A lone histidine sat among the leucines and isoleucines of the binding site on this target, an ESX-1 secretion-associated protein from Nocardia. The site was a long, mostly nonpolar helical surface, and the starting design, a 90-residue minibinder, laid two helices along it.

Target sequence: MGDILQADLDTLHQLGGTLTGHADAIGKITISATVTMPDSPLSNASTQVSDAVIKAYGLIGGNIRQMADATNTAAKTYEEVEQLFADQLRRYTHGEPPR

Starting binder: LSKEKIKEKLEKIKKLIEKFEEGKERIEEMIEEAQEIYEEIKKENNIDPSSKAHIMAVILELLEILKEDYKDIDKVIEELKKILKKIEKL

Predicted starting complex, target first:
């Protein structure tokens, strides 16, 4: 039972970390974009696009971080299912009558 | 007893898969919007050329990350379904 799911659970944990890394990378891009864009009255269109990009990055980073958290929740939920199967097998092997 | 608890947890997983599918769809929408913004900036002649090139490069970097996120979320969905099928064989 435990060996059946272990490689898949390891994969889910790795994917959760990868998604967290993507969210962090988006945050670093936002910082870089803010520092390198000049502040100029003649660049009103440039400012509008910069603000839209920063806003989009914030929404994307938040969405991806939520999915990283959900990946960890899914891994925990599958671990709970594995434990329930192990508990059921233990009761059967100890001679408890089936219901 | 144990079958009912297992069923409840598997339904929780199915709901999480739905959330991942929704998140994947939102990423597709974000890719389309970023591509549209990229093309609008490309056509804009009132932006300083250096600033224009920088903004377009930032958008391309975002698009690359979004495409990678799409692939990784797809892998999460496939892995969740793979485990579900393994449990259904038990």
């Amino acid at each position: 039972m435990g060996d059946i799911l272990q490689a898949d659970l390891d994969t889910l944990h790795q994917l959760g970390g990868t998604l967290t890394g993507h969210a962090d990378a988006i945050g670093k891009i936002t910082i870089s974009a803010t520092v390198t864009m000049p502040d100029s009255p003649l660049s009103n269109a440039s400012t509008q696009v910069s603000d839209a990009v920063i806003k989009a990055y914030g929404l994307i980073g938040g969405n991806i971080r939520q999915m990283a958290d959900a990946t960890n929740t899914a891994a925990k939920t599958y671990e709970e299912v594995e434990q329930l199967f192990a508990d059921q097998l233990r009761r059967y092997t100890h001679g408890e009558p089936p219901r | 007893l144990s079958k009912e608890k297992i069923k409840e947890k598997l339904e929780k997983i199915k709901k999480l898969i739905e959330k991942f599918e929704e998140g994947k769809e939102r990423i597709e929408e974000m890719i389309e919007e970023a591509q549209e913004i990229y093309e609008e900036i490309k056509k804009e002649n009132n932006i300083d050329p250096s600033s224009k090139a920088h903004i377009m490069a930032v958008i391309l970097e975002l698009l690359e990350i979004l495409k990678e996120d799409y692939k990784d979320i797809d892998k999460v969905i496939e892995e969740l379904k793979k485990i579900l099928k393994k449990i259904e064989k038990l």

Every structure and every verdict on binding below came from computation, not measurement. A script chose the mutations and made each mutant from the best design so far, called the incumbent.

## Mutant 1: K9->L

All told, the K9->L variant was predicted to bind far more weakly than the starting design. On the binder's first helix, K9 had lain against target T77, V81 and L84 and formed a salt bridge with E80. Leucine cannot supply that charge pairing, a plausible cause, although the mutant could not be placed reliably on the target. The starting design remained the incumbent.

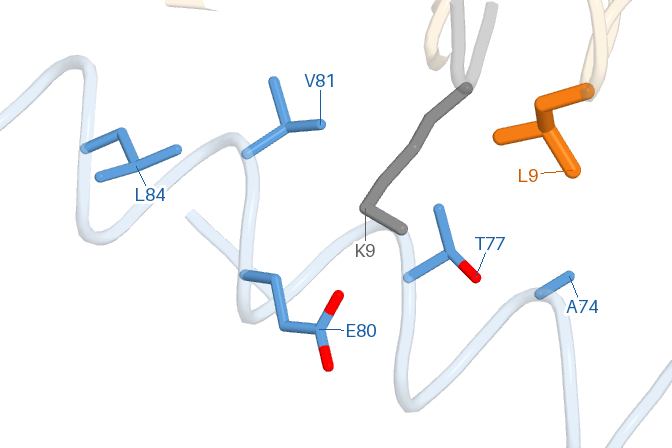
K9->L near target T77, E80, V81 and L84, with the old side chain gray, the new one orange and target residues blue. Here and below, any dashes link polar atoms that lie close in one sampled model; a bond that most other predictions lack is treated as absent in the text.

## Mutant 2: E68->T

E68->T made the design a looser binder than the incumbent, by prediction. E68, on the binder's second helix, had only grazed target H22, and the threonine mutant gave no trustworthy bound structure. The contacts did not explain the loss, and E68 stayed.

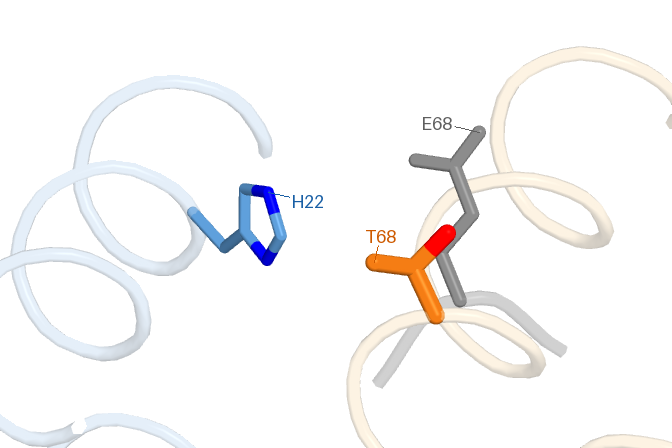
E68->T beside target H22.

## Mutant 3: H54->F + L66->Q

Put simply, H54->F + L66->Q was predicted to make the binder stick more tightly. Binder H54 had hydrogen-bonded to target T36 and touched M37. Phenylalanine gave up the bond but covered A33 as well as T36 and M37, a largely nonpolar patch suited to its ring. At binder position 66, leucine's contact with target I60 gave way to a hydrogen bond from glutamine to target Y57. Either mutation could have supplied the gain, and both entered the new incumbent.

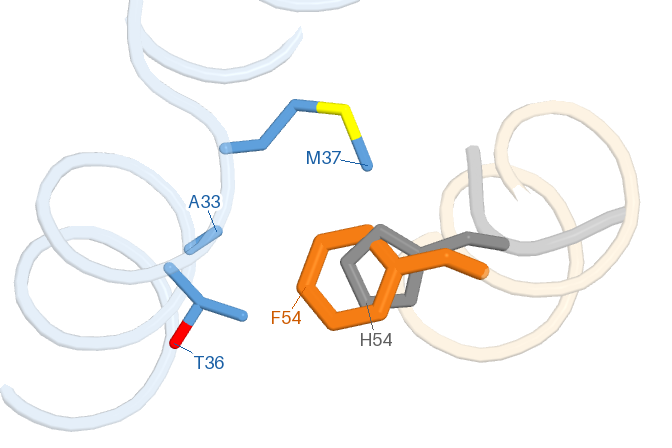
H54->F beside target A33, T36 and M37.

## Mutant 4: K9->Y + L62->E + E79->Y + I83->Y

The K9->Y + L62->E + E79->Y + I83->Y variant was expected to bind far less avidly than the incumbent. It removed the lysine paired with target E80 and put a charge where binder L62 had met target I26, I29 and Y57. It also brought two large rings to positions facing target L5, D8, T11 and L12. Any of these could have hurt, but no dependable complex emerged to show how. All four were discarded.

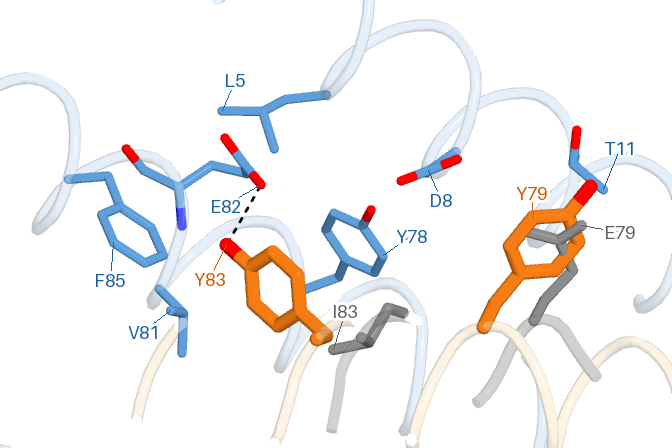
I83->Y and E79->Y near target L5, D8, T11, Y78 and F85.

## Mutant 5: D69->R

Overall, the D69->R variant bound far more weakly in the prediction. Binder D69 had rested against target I64 and H22, the site's histidine. Arginine hydrogen-bonded to H22 and touched target I26 instead of I64, while binder I27, F54 and E61 each lost a contact. Its length or positive charge may have suited this spot poorly, despite the new bond. The incumbent kept D69.

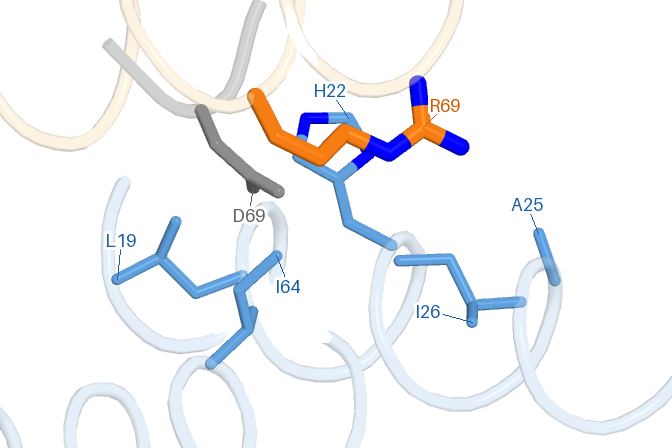
D69->R among target L19, H22, I26 and I64.

## Mutant 6: K9->F

K9->F was computed to give a much looser binder than the incumbent. Phenylalanine preserved the lysine's contacts with target T77 and V81 but lost the salt bridge to E80. Together with the leucine result, this suggested that nonpolar contact could not replace the charge at binder position 9. Lysine was retained.

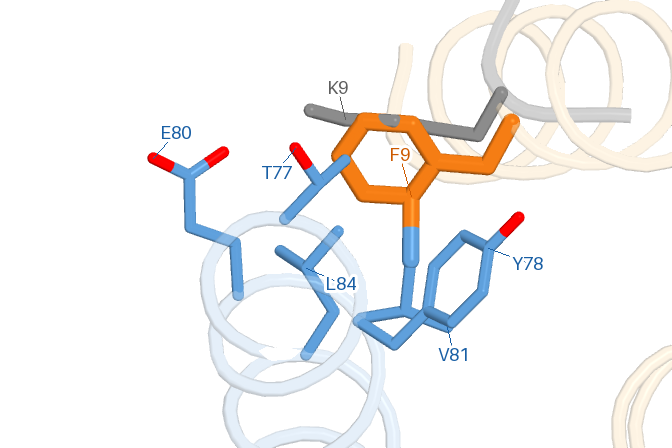
K9->F near target T77, E80 and V81.

## Mutant 7: K9->Y + L80->A

In short, K9->Y + L80->A left the binder with a far weaker predicted grip. The partner of target E80 was removed again, and binder L80, which had lain against target L12 and A74, was cut back to a methyl side chain. Lost charge pairing and an unfilled space were both plausible causes, though the bound arrangement was too uncertain to inspect. Neither mutation was kept.

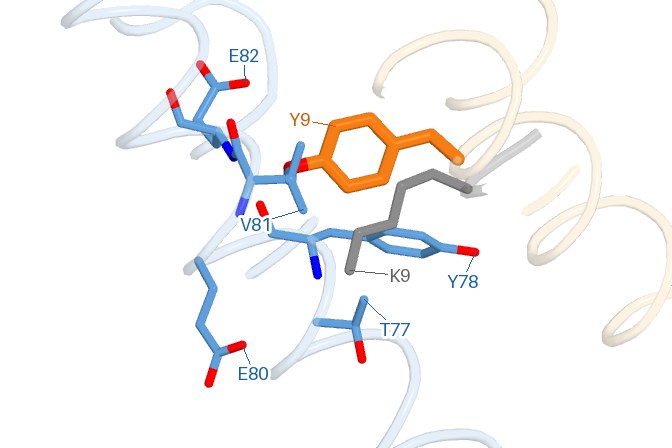
K9->Y near target T77, Y78, E80 and V81.

## Mutant 8: L16->F + I59->V

The L16->F + I59->V variant was predicted to bind much less avidly than the incumbent. Binder L16 had touched target A74, and binder I59 had touched target V53. A ring might have crowded the first site, or valine might have fallen short at the second. With no reliable placement and neither mutation tried alone, the cause stayed open, and the incumbent stood.

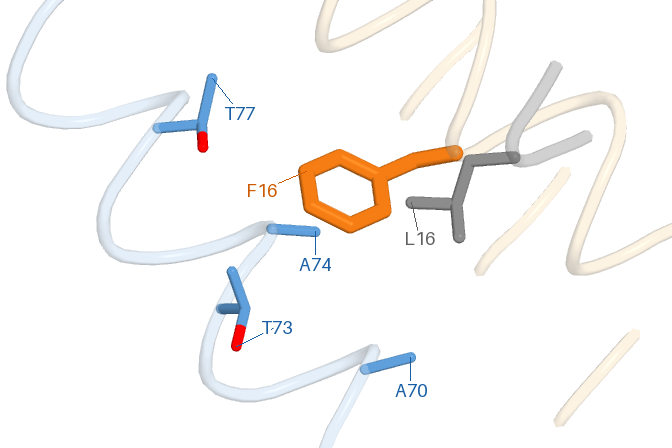
L16->F facing target A70, T73, A74 and T77.

## Mutant 9: F20->L + M30->Q + V58->S + V76->I

All told, the F20->L + M30->Q + V58->S + V76->I variant was modelled as binding more strongly. Binder L20 kept the ring's contacts with target M67 and A70. Binder Q30 still lay on target I60 and added a hydrogen bond to the backbone of target L59. Binder S58 lost valine's contact with target A33 and only brushed I29 and Y57.

Binder I76, one carbon larger than valine, reached target L19 as well as L15 and T71, perhaps filling that nonpolar hollow better. No single mutation could be credited from this comparison, and all four passed into the new incumbent.

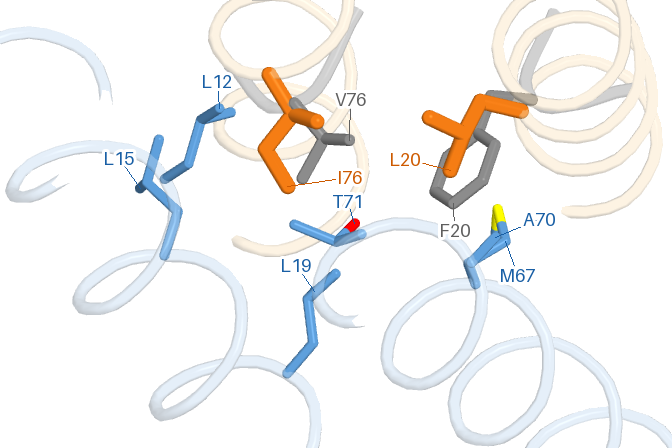
V76->I and F20->L among target L15, L19, M67, A70 and T71.

## Mutant 10: I76->S + L80->V

Relative to the incumbent, I76->S + L80->V was expected to make a far looser binder. Serine scarcely reached target L15, L19 and T71, against which isoleucine had nestled. Valine at binder position 80 still met target L12 and A74 but lost Y78. Both mutations took away nonpolar bulk, which probably left the interface underfilled, and both were dropped.

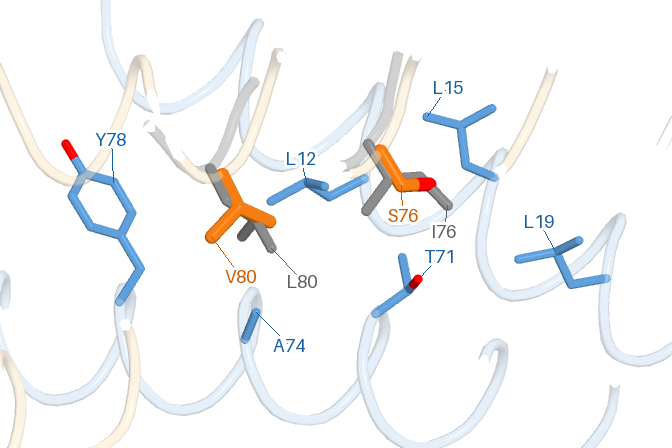
L80->V and I76->S among target L12, L15, L19, T71, A74 and Y78.

## Mutant 11: I76->S

Put simply, I76->S alone was predicted to make the binder stick far less tightly. With binder L80 intact, serine still made only glancing contact with target L15, L19 and T71. This mutation was therefore enough for a large loss, probably because a small polar group could not cover those leucines. The cost of L80->V remained unknown, and I76 stayed.

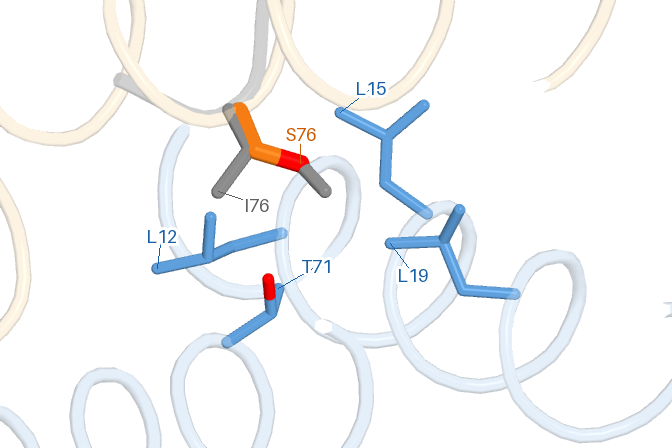
I76->S facing target L12, L15, L19 and T71.

## Mutant 12: L62->V

The L62->V variant was expected to bind more avidly than the incumbent. Valine kept leucine's contacts with target Y57 and I60 and exchanged I26 for I29, while binder S51 came to rest on target M37. The shorter side chain may have let the second helix settle more comfortably while keeping this patch nonpolar. This mutant became the incumbent.

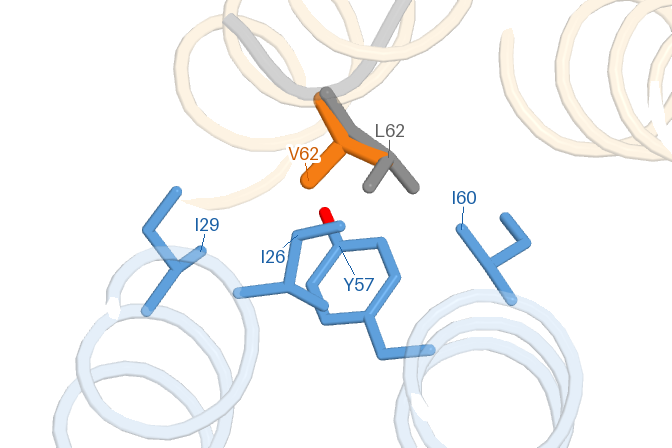
L62->V among target I26, I29, Y57 and I60.

## Mutant 13: N46->D + D74->T

On balance, the N46->D + D74->T variant showed about the same predicted binding. Binder loop residue 46 hydrogen-bonded to target S43 through its backbone, which aspartate did just as asparagine had. Binder position 74 had no lasting target contact in either form. Neither side chain appeared to matter much, and the mutations were not carried forward.

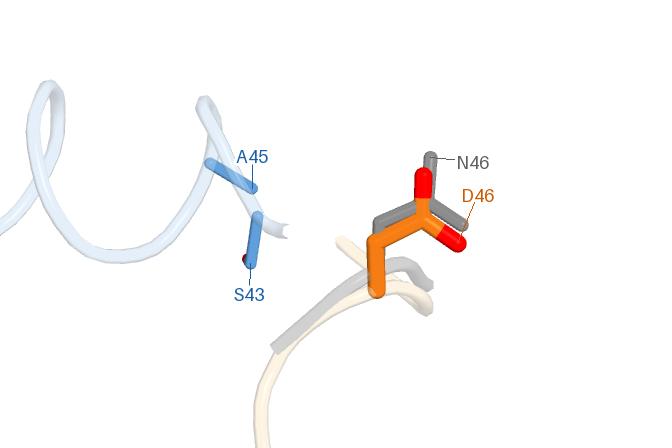
N46->D near target S43 and A45.

## Mutant 14: Q30->V

Q30->V made the design, as computed, a far looser binder than the incumbent. Valine still touched target I60 but lost the hydrogen bond to the backbone of target L59. The bonds from binder R26 to target N63 and from binder S58 to target Y57 also disappeared. A short, branched side chain apparently lacked the reach and polar tip that supported this arrangement. Q30 was retained.

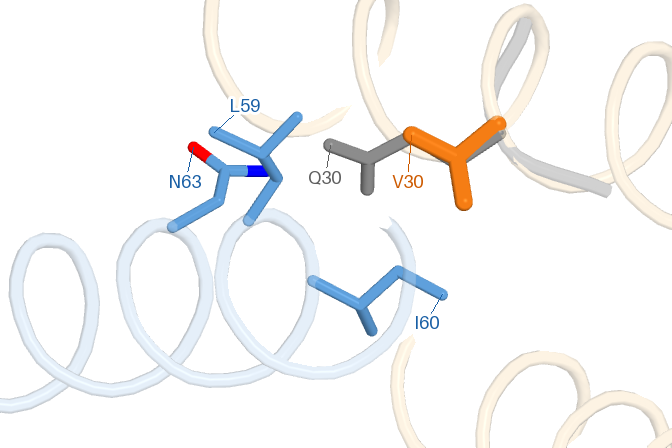
Q30->V beside target L59, I60 and N63.

## Mutant 15: Q35->K + K86->R

In plain terms, Q35->K + K86->R was predicted to leave the binder sticking much as before. Binder position 35 had no consistent contact with the target before or after. Arginine at binder position 86 kept the salt bridge to target D8 while leaning on I4 instead of L5, so either positive side chain seemed to serve. The incumbent was unchanged.

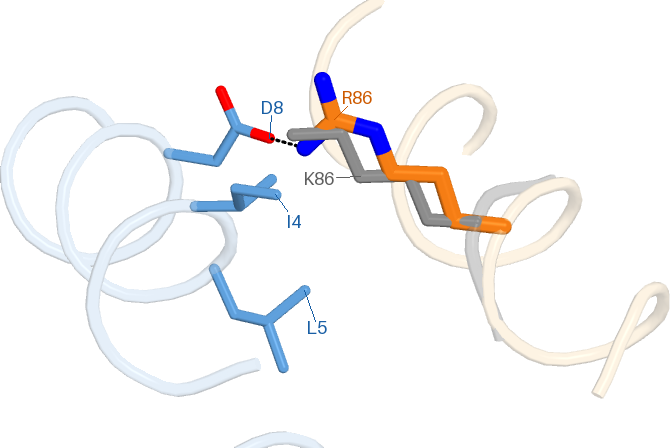
K86->R near target I4, L5 and D8.

## Mutant 16: I59->M

The I59->M variant was expected to bind about as well as the incumbent. Like isoleucine, methionine lay against target Y57 and hydrogen-bonded to it through the binder's backbone. A similarly sized nonpolar side chain apparently did the same job, and the binder kept I59.

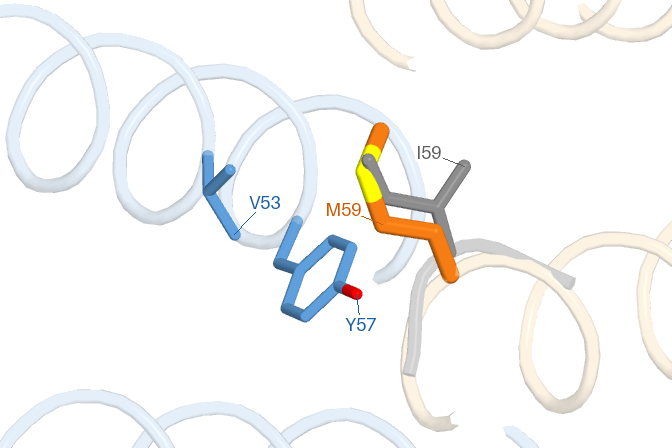
I59->M beside target V53 and Y57.

## Mutant 17: G23->A + D69->A

All told, the G23->A + D69->A variant was predicted to bind about as strongly as the incumbent. Binder A23 kept glycine's backbone bond to target N63 and added contact with M67. Binder A69 still touched target I64 but lost L19 and the hydrogen bond to H22, both of which binder D72 picked up. That substitution by a neighbour, or a gain at position 23, may have offset a loss. Neither mutation was adopted.

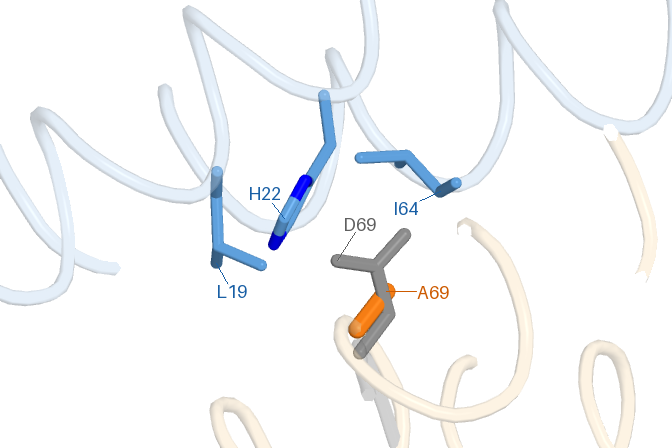
D69->A among target L19, H22 and I64.

## The design and its interface

The best design overall was mutant 12, which carried F20->L + M30->Q + H54->F + V58->S + L62->V + L66->Q + V76->I. Its predicted binding was far better than that of the starting design, and its interface was modelled with confidence.

Final binder: LSKEKIKEKLEKIKKLIEKLEEGKERIEEQIEEAQEIYEEIKKENNIDPSSKAFIMASILEVLEIQKEDYKDIDKIIEELKKILKKIEKL

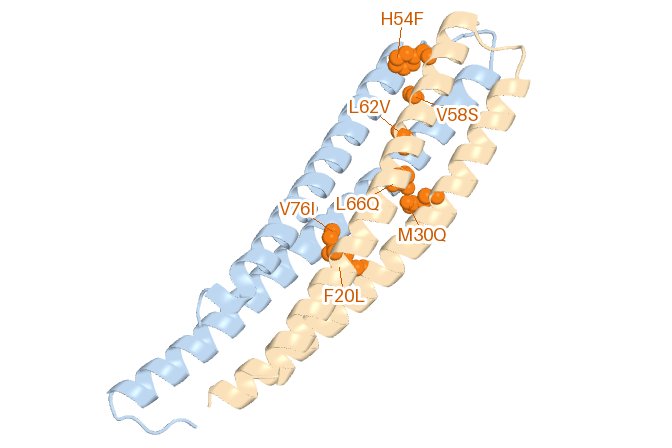
The whole final complex, with the target pale blue, the binder pale orange and side chains that differ from the start as orange spheres.

The predictions favored a nonpolar binder face with side chains sized to each hollow. Isoleucine suited position 76, against target L15, L19 and T71, while valine did better than leucine at 62, against target I29, Y57 and I60. Binder L16, L20, F54, L80 and I83 extended that face, though none was tested alone.

Among polar contacts, the predictions favored lysine at binder position 9, paired with target E80, and glutamine at 30, reaching the backbone of target L59. They accepted lysine or arginine at binder position 86 opposite target D8, and isoleucine or methionine at 59 against target Y57. Binder position 69, beside target H22, accommodated a small residue, either aspartate or, alongside G23->A, alanine.

The binder changes the predictions most clearly disfavored were leucine or phenylalanine at 9, valine at 30, arginine at 69 and serine at 76, with a smaller, unexplained penalty for threonine at 68. A charge at 62, rings at 16, 79 or 83, and shorter side chains at 59 or 80 appeared only in combinations predicted to bind far worse, so they remained suspects rather than established causes.